The target is the acyl carrier protein ScoB, with this sequence: MPAPLTLDGFRADLAEFLYQQPDEVDLEENPLYAGLDSLRIVTLIERWRETGADVSFIELAECTSFDQWWQLLSARQGGAGHVTA

The starting binder is a nanobody, with this sequence: EVQLVESGGGLVQPGGSLTLSCAASGFLSDDDILAWYRQAPGKKRELVAGILYDGYTEYADSVKGRFTISRDNAKNSVYLQMNSLRAEDTAVYYCAALRIDYRLGRAIYYWGQGTLVTVSS

Folding the sequences together gives this model.
């Protein structure tokens, strides 16, 4: 049973692919300005799917902040990817 | 600019199959997402399937197992194989390219003119 993705884990995953420290990640930043290419985004999607949060590339591409990405992911863990009662 | 031209629509009986094709001309980036959308009369346009340059695919739940999206990067073409067609699949099908606009910070949609698929006995 996979552990759910936490906000700290989300921030750490972003930091890894942005070549930043986790505390440098700006969740209000538009992901399209941050320099993530499609391969990195798909890699993140596949990693997050393993934690039970299933989001689509098109859903993420329509967001204008990393906070919106987190909102989608956290909702999918609470709704679709719920791991406990 | 990207121009998209769909073909392959038509009348088909329930349970039948069709293949839709979309040719993209002009400049197409490896970051552009190619997709098929559909719109039935009086309804909102909905995503059917999407595909990335590297072949990663996504499908609407309503078409999983029946429809297959594919692309030929050398021809800048995207295809939709539709099997086990049902009356509710009747719609105008649109090819789309979703391009990242870094100045606006959004994906911008380019649309084809659409091809009508009618599933009727």

The site on ScoB is mostly helical. It mixes hydrophobic residues, including Leu32, Val42, Phe57 and Ile58, with polar and charged ones such as Ser38, Arg49 and Glu62.

All structures and binding outcomes here come from computed models of the complex, and none is measured. Residues are numbered sequentially along each chain, without an antibody scheme. Each mutant is made from, and compared with, the incumbent, meaning the best design so far.

## Y56E

The binder's Tyr56, in CDR2, rests against target Val42 and hydrogen-bonds to Arg49. Would you expect Y56E to destabilise the complex?

Yes, the complex is predicted to be less stable, and the mutant has no reliable pose. Glutamate could in principle pair with arginine, but that apparently cannot make up for losing the ring.

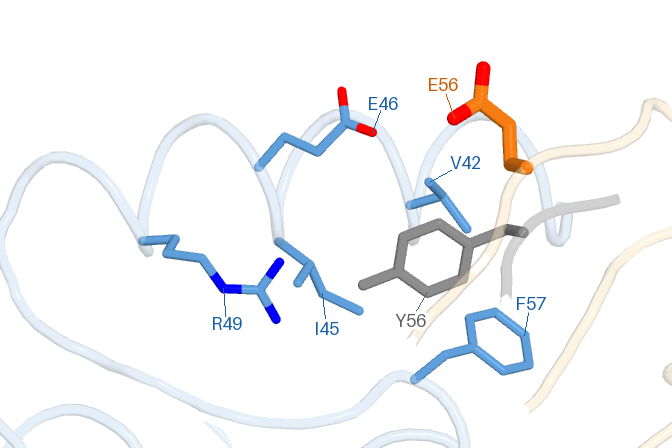
Y56E is shown with the old side chain in gray, the new one in orange, and target residues including Val42 and Arg49 in blue. Here and below, any dashes link polar atoms that lie close in one sampled model; some don't hold up in repeat predictions, and the text doesn't count them.

## D31N

Asp31, in CDR1, only grazes target Asp37 and Ser38. Does D31N hurt or help binding?

Neither, by prediction. Asn31 makes no lasting contact, although binder Leu104 gains a backbone hydrogen bond to target Tyr33. Removing a negative charge near Asp37 seems to matter little.

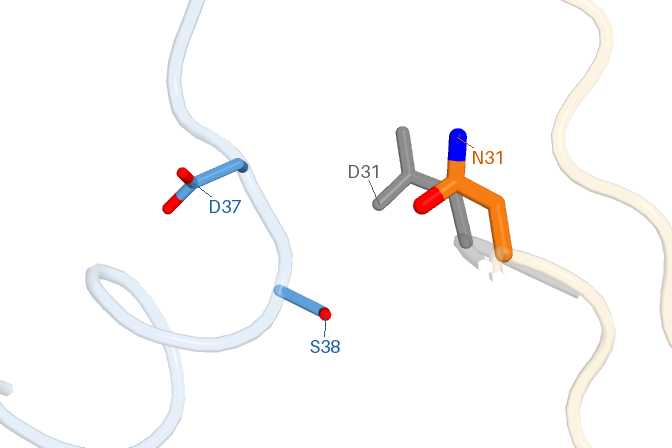
D31N is shown beside target Asp37 and Ser38.

## A107F

Ala107, in CDR3, lies just within reach of target Leu32 and Ala61. Would A107F tighten or loosen the grip?

Neither is expected. The new ring settles against Ala61, but that contact with a small side chain appears to add little.

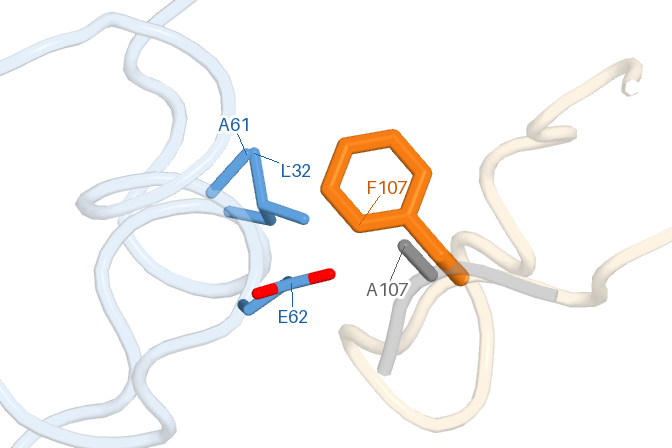
A107F is shown with target Leu32, Ala61 and Glu62.

## E58V

Glu58, in CDR2, lies against target Ser56 and Phe57 and hydrogen-bonds to the Phe57 backbone. Should you worry that E58V might wreck binding?

Yes, binding is predicted to worsen greatly. The mutant cannot be placed with confidence. A likely cause is that valine is short and its side chain cannot accept a hydrogen bond.

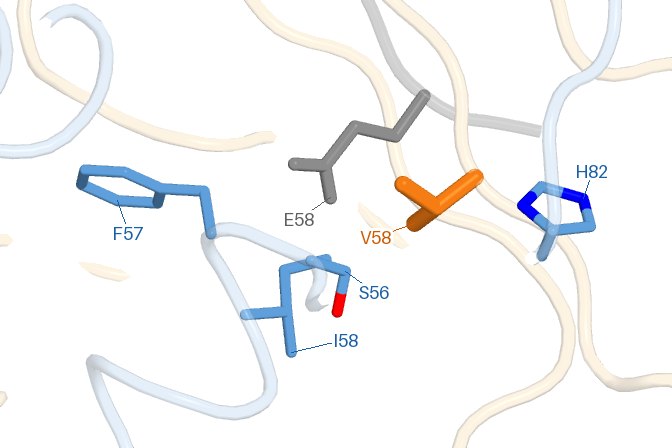
E58V is shown with target Ser56, Phe57 and Ile58.

## D30Y

Asp30, in CDR1, brushes target Ser38. Does D30Y affect how the nanobody binds?

In the models it doesn't appear to. Tyr30 finds no steady partner, which suggests that this position is too peripheral for a large ring to help.

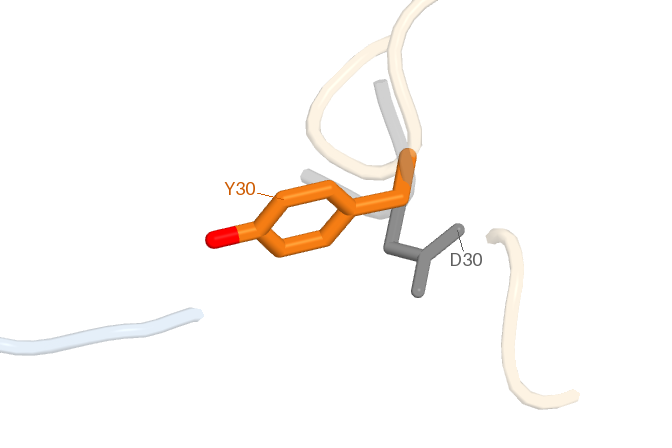
D30Y is shown with no target residue close enough to draw.

## Y109I

Tyr109, in CDR3, hydrogen-bonds to target Glu62. Would you expect Y109I to destabilise the complex?

Yes, predicted stability falls, and no dependable arrangement emerges. Isoleucine has no hydroxyl to offer the carboxylate, though losing the ring may matter too.

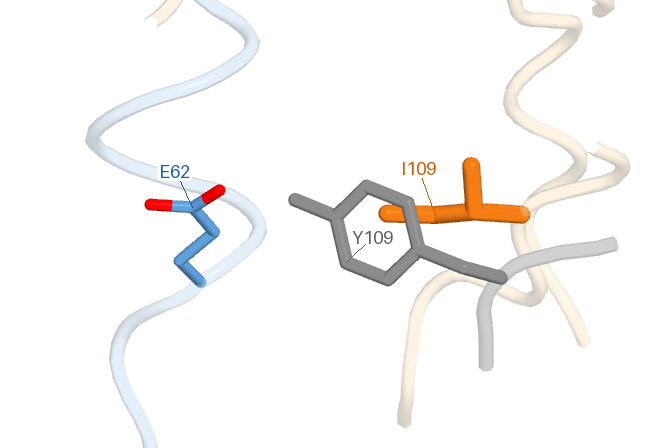
Y109I is shown beside target Glu62.

## Y102F

Tyr102, in CDR3, leans on target Leu32. Does Y102F hurt or help?

Neither, as predicted binding holds about steady. Phe102 only skims target Leu32 and Tyr33, so the hydroxyl and the closer packing both seem dispensable in this design.

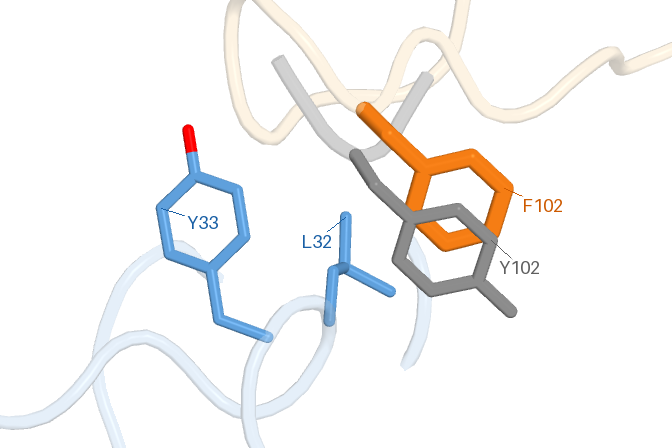
Y102F is shown with target Leu32 and Tyr33.

## R103S

Arg103, in CDR3, uses its backbone to hydrogen-bond to target Tyr33. Would R103S tighten or loosen the grip?

The modelled grip stays much the same. Ser103 keeps only a faint contact with Tyr33, implying that neither the long side chain nor that bond contributes much.

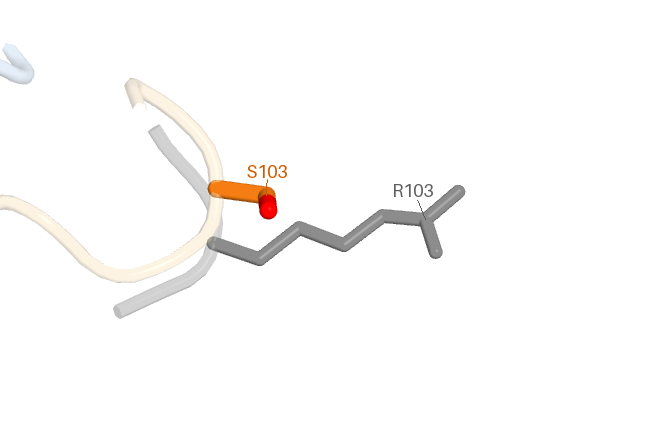
R103S is shown with no target residue near enough to include.

## Y56F

Binder Tyr56 touches target Val42 and hydrogen-bonds to Arg49. Should you worry about removing its hydroxyl with Y56F?

No, the prediction leaves binding about where it is. Phe56 loses the bond but lies against target Val42, Glu46 and Arg49, while binder Lys64 gains a salt bridge to target Asp54. Set beside Y56E, this suggests that the ring matters more than the hydroxyl.

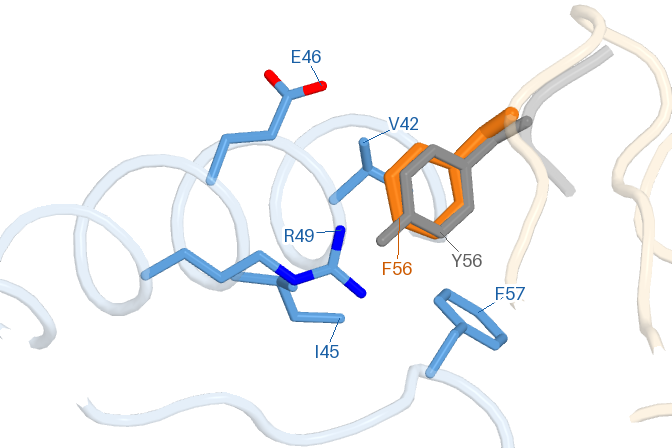
Y56F is shown with target Val42, Glu46 and Arg49.

## L98W

Leu98, in CDR3, sits against target Ile58. Does L98W affect binding?

It seems to: predicted binding weakens, and the mutant's placement is uncertain. Tryptophan is probably too bulky for the space beside Ile58.

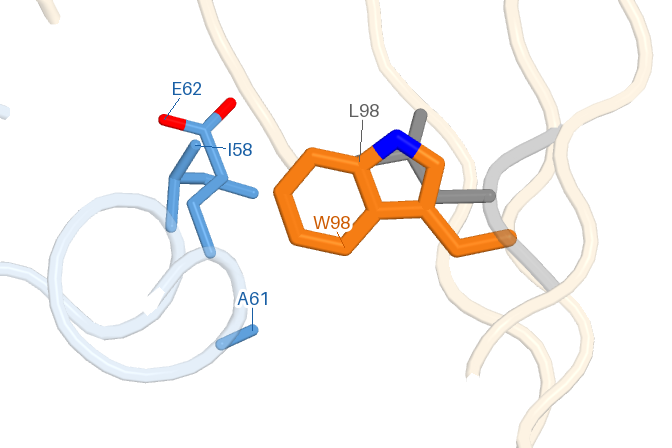
L98W is shown with target Ile58, Ala61 and Glu62.

## L98V

The same binder Leu98, against target Ile58, can also be shortened. Would you expect L98V to destabilise the complex?

No, computed stability stays about the same. Val98 hardly reaches Ile58, and binder Lys64 gains a salt bridge to target Asp54. The position seems to tolerate lost bulk better than added bulk. The starting design remains the incumbent.

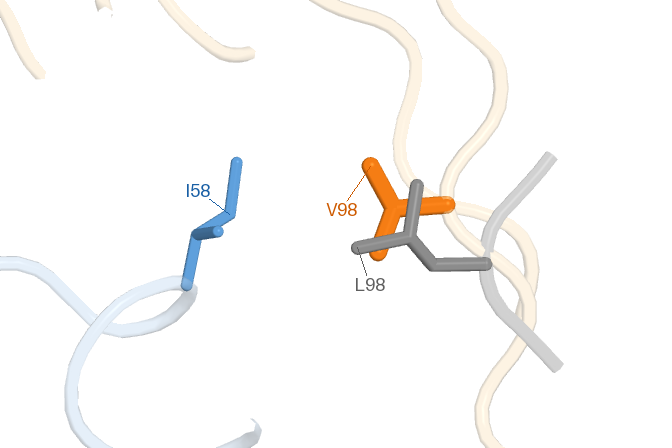
L98V is shown beside target Ile58.

## I100L

Ile100, in CDR3, contacts target Leu32. Does I100L hurt or help?

It helps greatly in the prediction, and this mutant becomes the incumbent. Leu100 keeps Leu32 and also reaches target Ser38 and Phe57. Elsewhere, binder Leu52 meets Ser38, binder Tyr102 meets target Asp37, and the backbone of binder Leu104 hydrogen-bonds to target Tyr33.

Leucine and isoleucine are the same size, so shape is the likely explanation. Branching one carbon farther from the backbone may let the side chain fit more deeply and draw its neighbours closer.

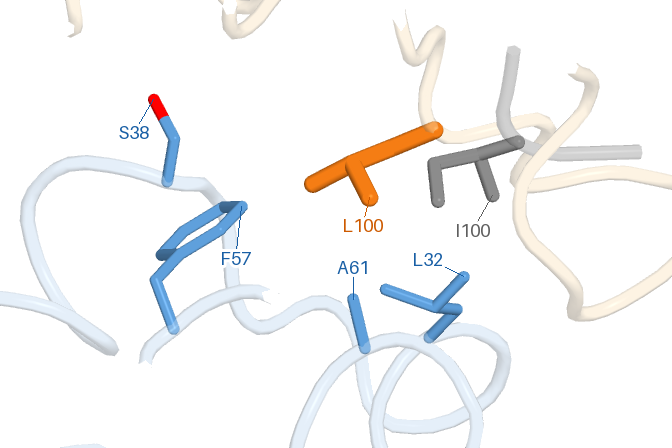
I100L is shown with target Leu32, Ser38, Phe57 and Ala61.

## E58Y

In the new incumbent, binder Glu58 touches target Ser56 and Phe57 and hydrogen-bonds to the backbones of Phe57 and Ile58. Would E58Y tighten or loosen the grip?

It is predicted to loosen it. Tyr58 covers all three residues, and binder Tyr56 gains contact with target Glu46, but the backbone bonds disappear. Together with E58V, this suggests that packing cannot replace the carboxylate's hydrogen bonding.

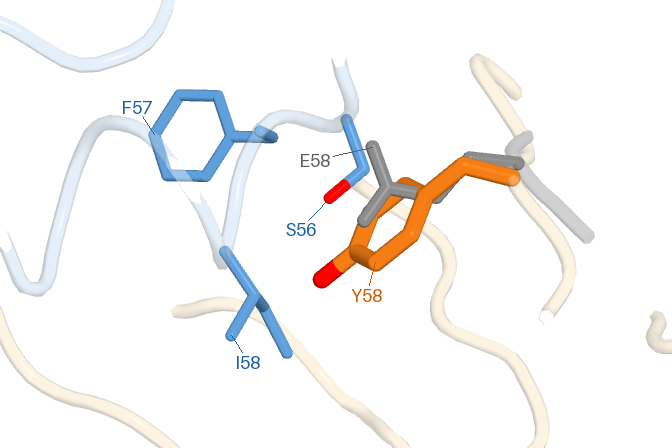
E58Y is shown with target Ser56, Phe57 and Ile58.

## I33L

Ile33, in CDR1, nestles against target Phe57 and Ile58. Should you worry that I33L might spoil binding?

No, it is predicted to enhance it, and the substitution joins I100L in the incumbent. Leu33 touches the same pair. Binder Tyr56 gains a hydrogen bond to the Phe57 backbone, while binder Glu58 gains one to target Ser56 and trades its bond to the Ile58 backbone for packing. The benefit may come from a small resettling of the interface.

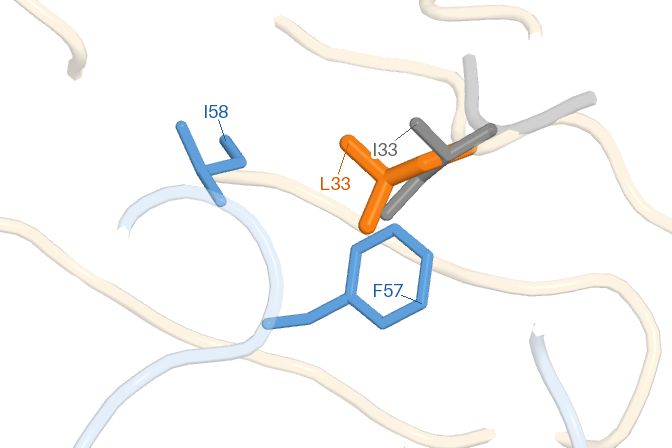
I33L is shown with target Phe57 and Ile58.

## D54N

The binder's Asp54, in CDR2, rests on target Leu39. Does D54N affect binding?

The prediction suggests not, so the incumbent stands. Asn54 keeps the contact, which probably depends more on shape than on charge. Binder Glu58 loses its bond to target Ser56, and binder Asp31 approaches the like-charged target Asp37, with no evident net cost.

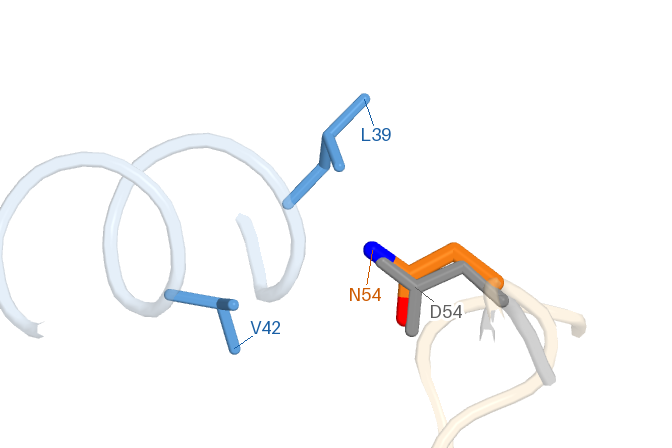
D54N is shown with target Leu39 and Val42.

## L98V alongside I33L and I100L

Binder Leu98 still sits against target Ile58, now with leucines at binder positions 33 and 100. Would you expect L98V to destabilise this complex?

No, the complex is predicted to be stabilised, and the substitution is kept. Val98 now packs against Ile58, and binder Tyr56 gains contact with target Ile45 and Glu46. On the other hand, binder Leu52 leaves target Phe57, the hydrogen bonds gained with I33L vanish, and binder Asp31 nears target Asp37.

These mixed changes do not clearly explain the gain. Since L98V is neutral in the starting design, one or both new leucines may seat the binder so that the shorter side chain fits.

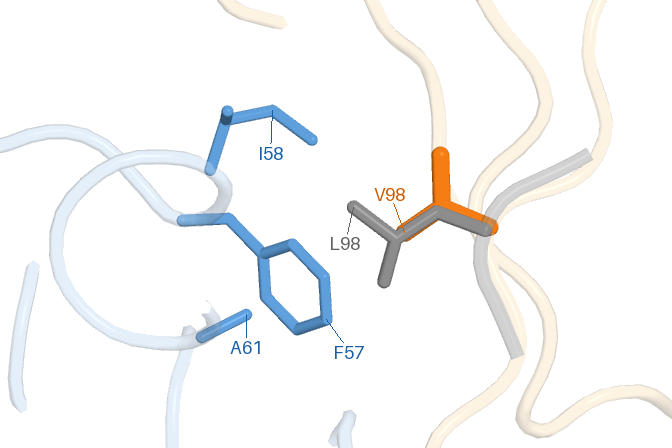
L98V is shown with target Phe57, Ile58 and Ala61.

## What ScoB wants from a binder

The best design overall carries I33L, L98V and I100L, and its modelled interface is confident. It is predicted to bind far better than the start, and has this sequence: EVQLVESGGGLVQPGGSLTLSCAASGFLSDDDLLAWYRQAPGKKRELVAGILYDGYTEYADSVKGRFTISRDNAKNSVYLQMNSLRAEDTAVYYCAAVRLDYRLGRAIYYWGQGTLVTVSS

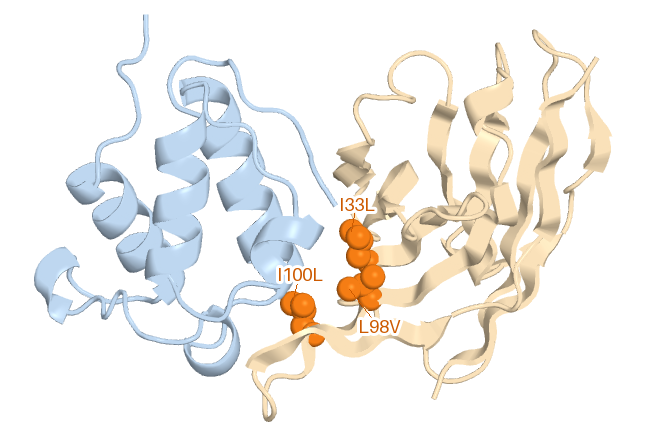
The final complex is shown with the target in pale blue, the binder in pale orange, and the I33L, L98V and I100L side chains as orange spheres.

The predictions favor well-shaped aliphatic side chains over the target's Leu32, Phe57 and Ile58. On the binder, that means leucine at 100 above all, leucine at 33 and, with those in place, valine at 98.

Around this core, they favor an aromatic ring at binder position 56 against target Val42, glutamate at 58 to hydrogen-bond to the target backbone at Phe57, and tyrosine at 109 to reach target Glu62. The substitutions tried at binder positions 30, 31, 54, 102, 103 and 107 make little predicted difference.

The changes to avoid, by these predictions, are crowding position 98 with tryptophan, trading the ring at 56 for glutamate, and giving up the hydrogen bonds at 58 or 109.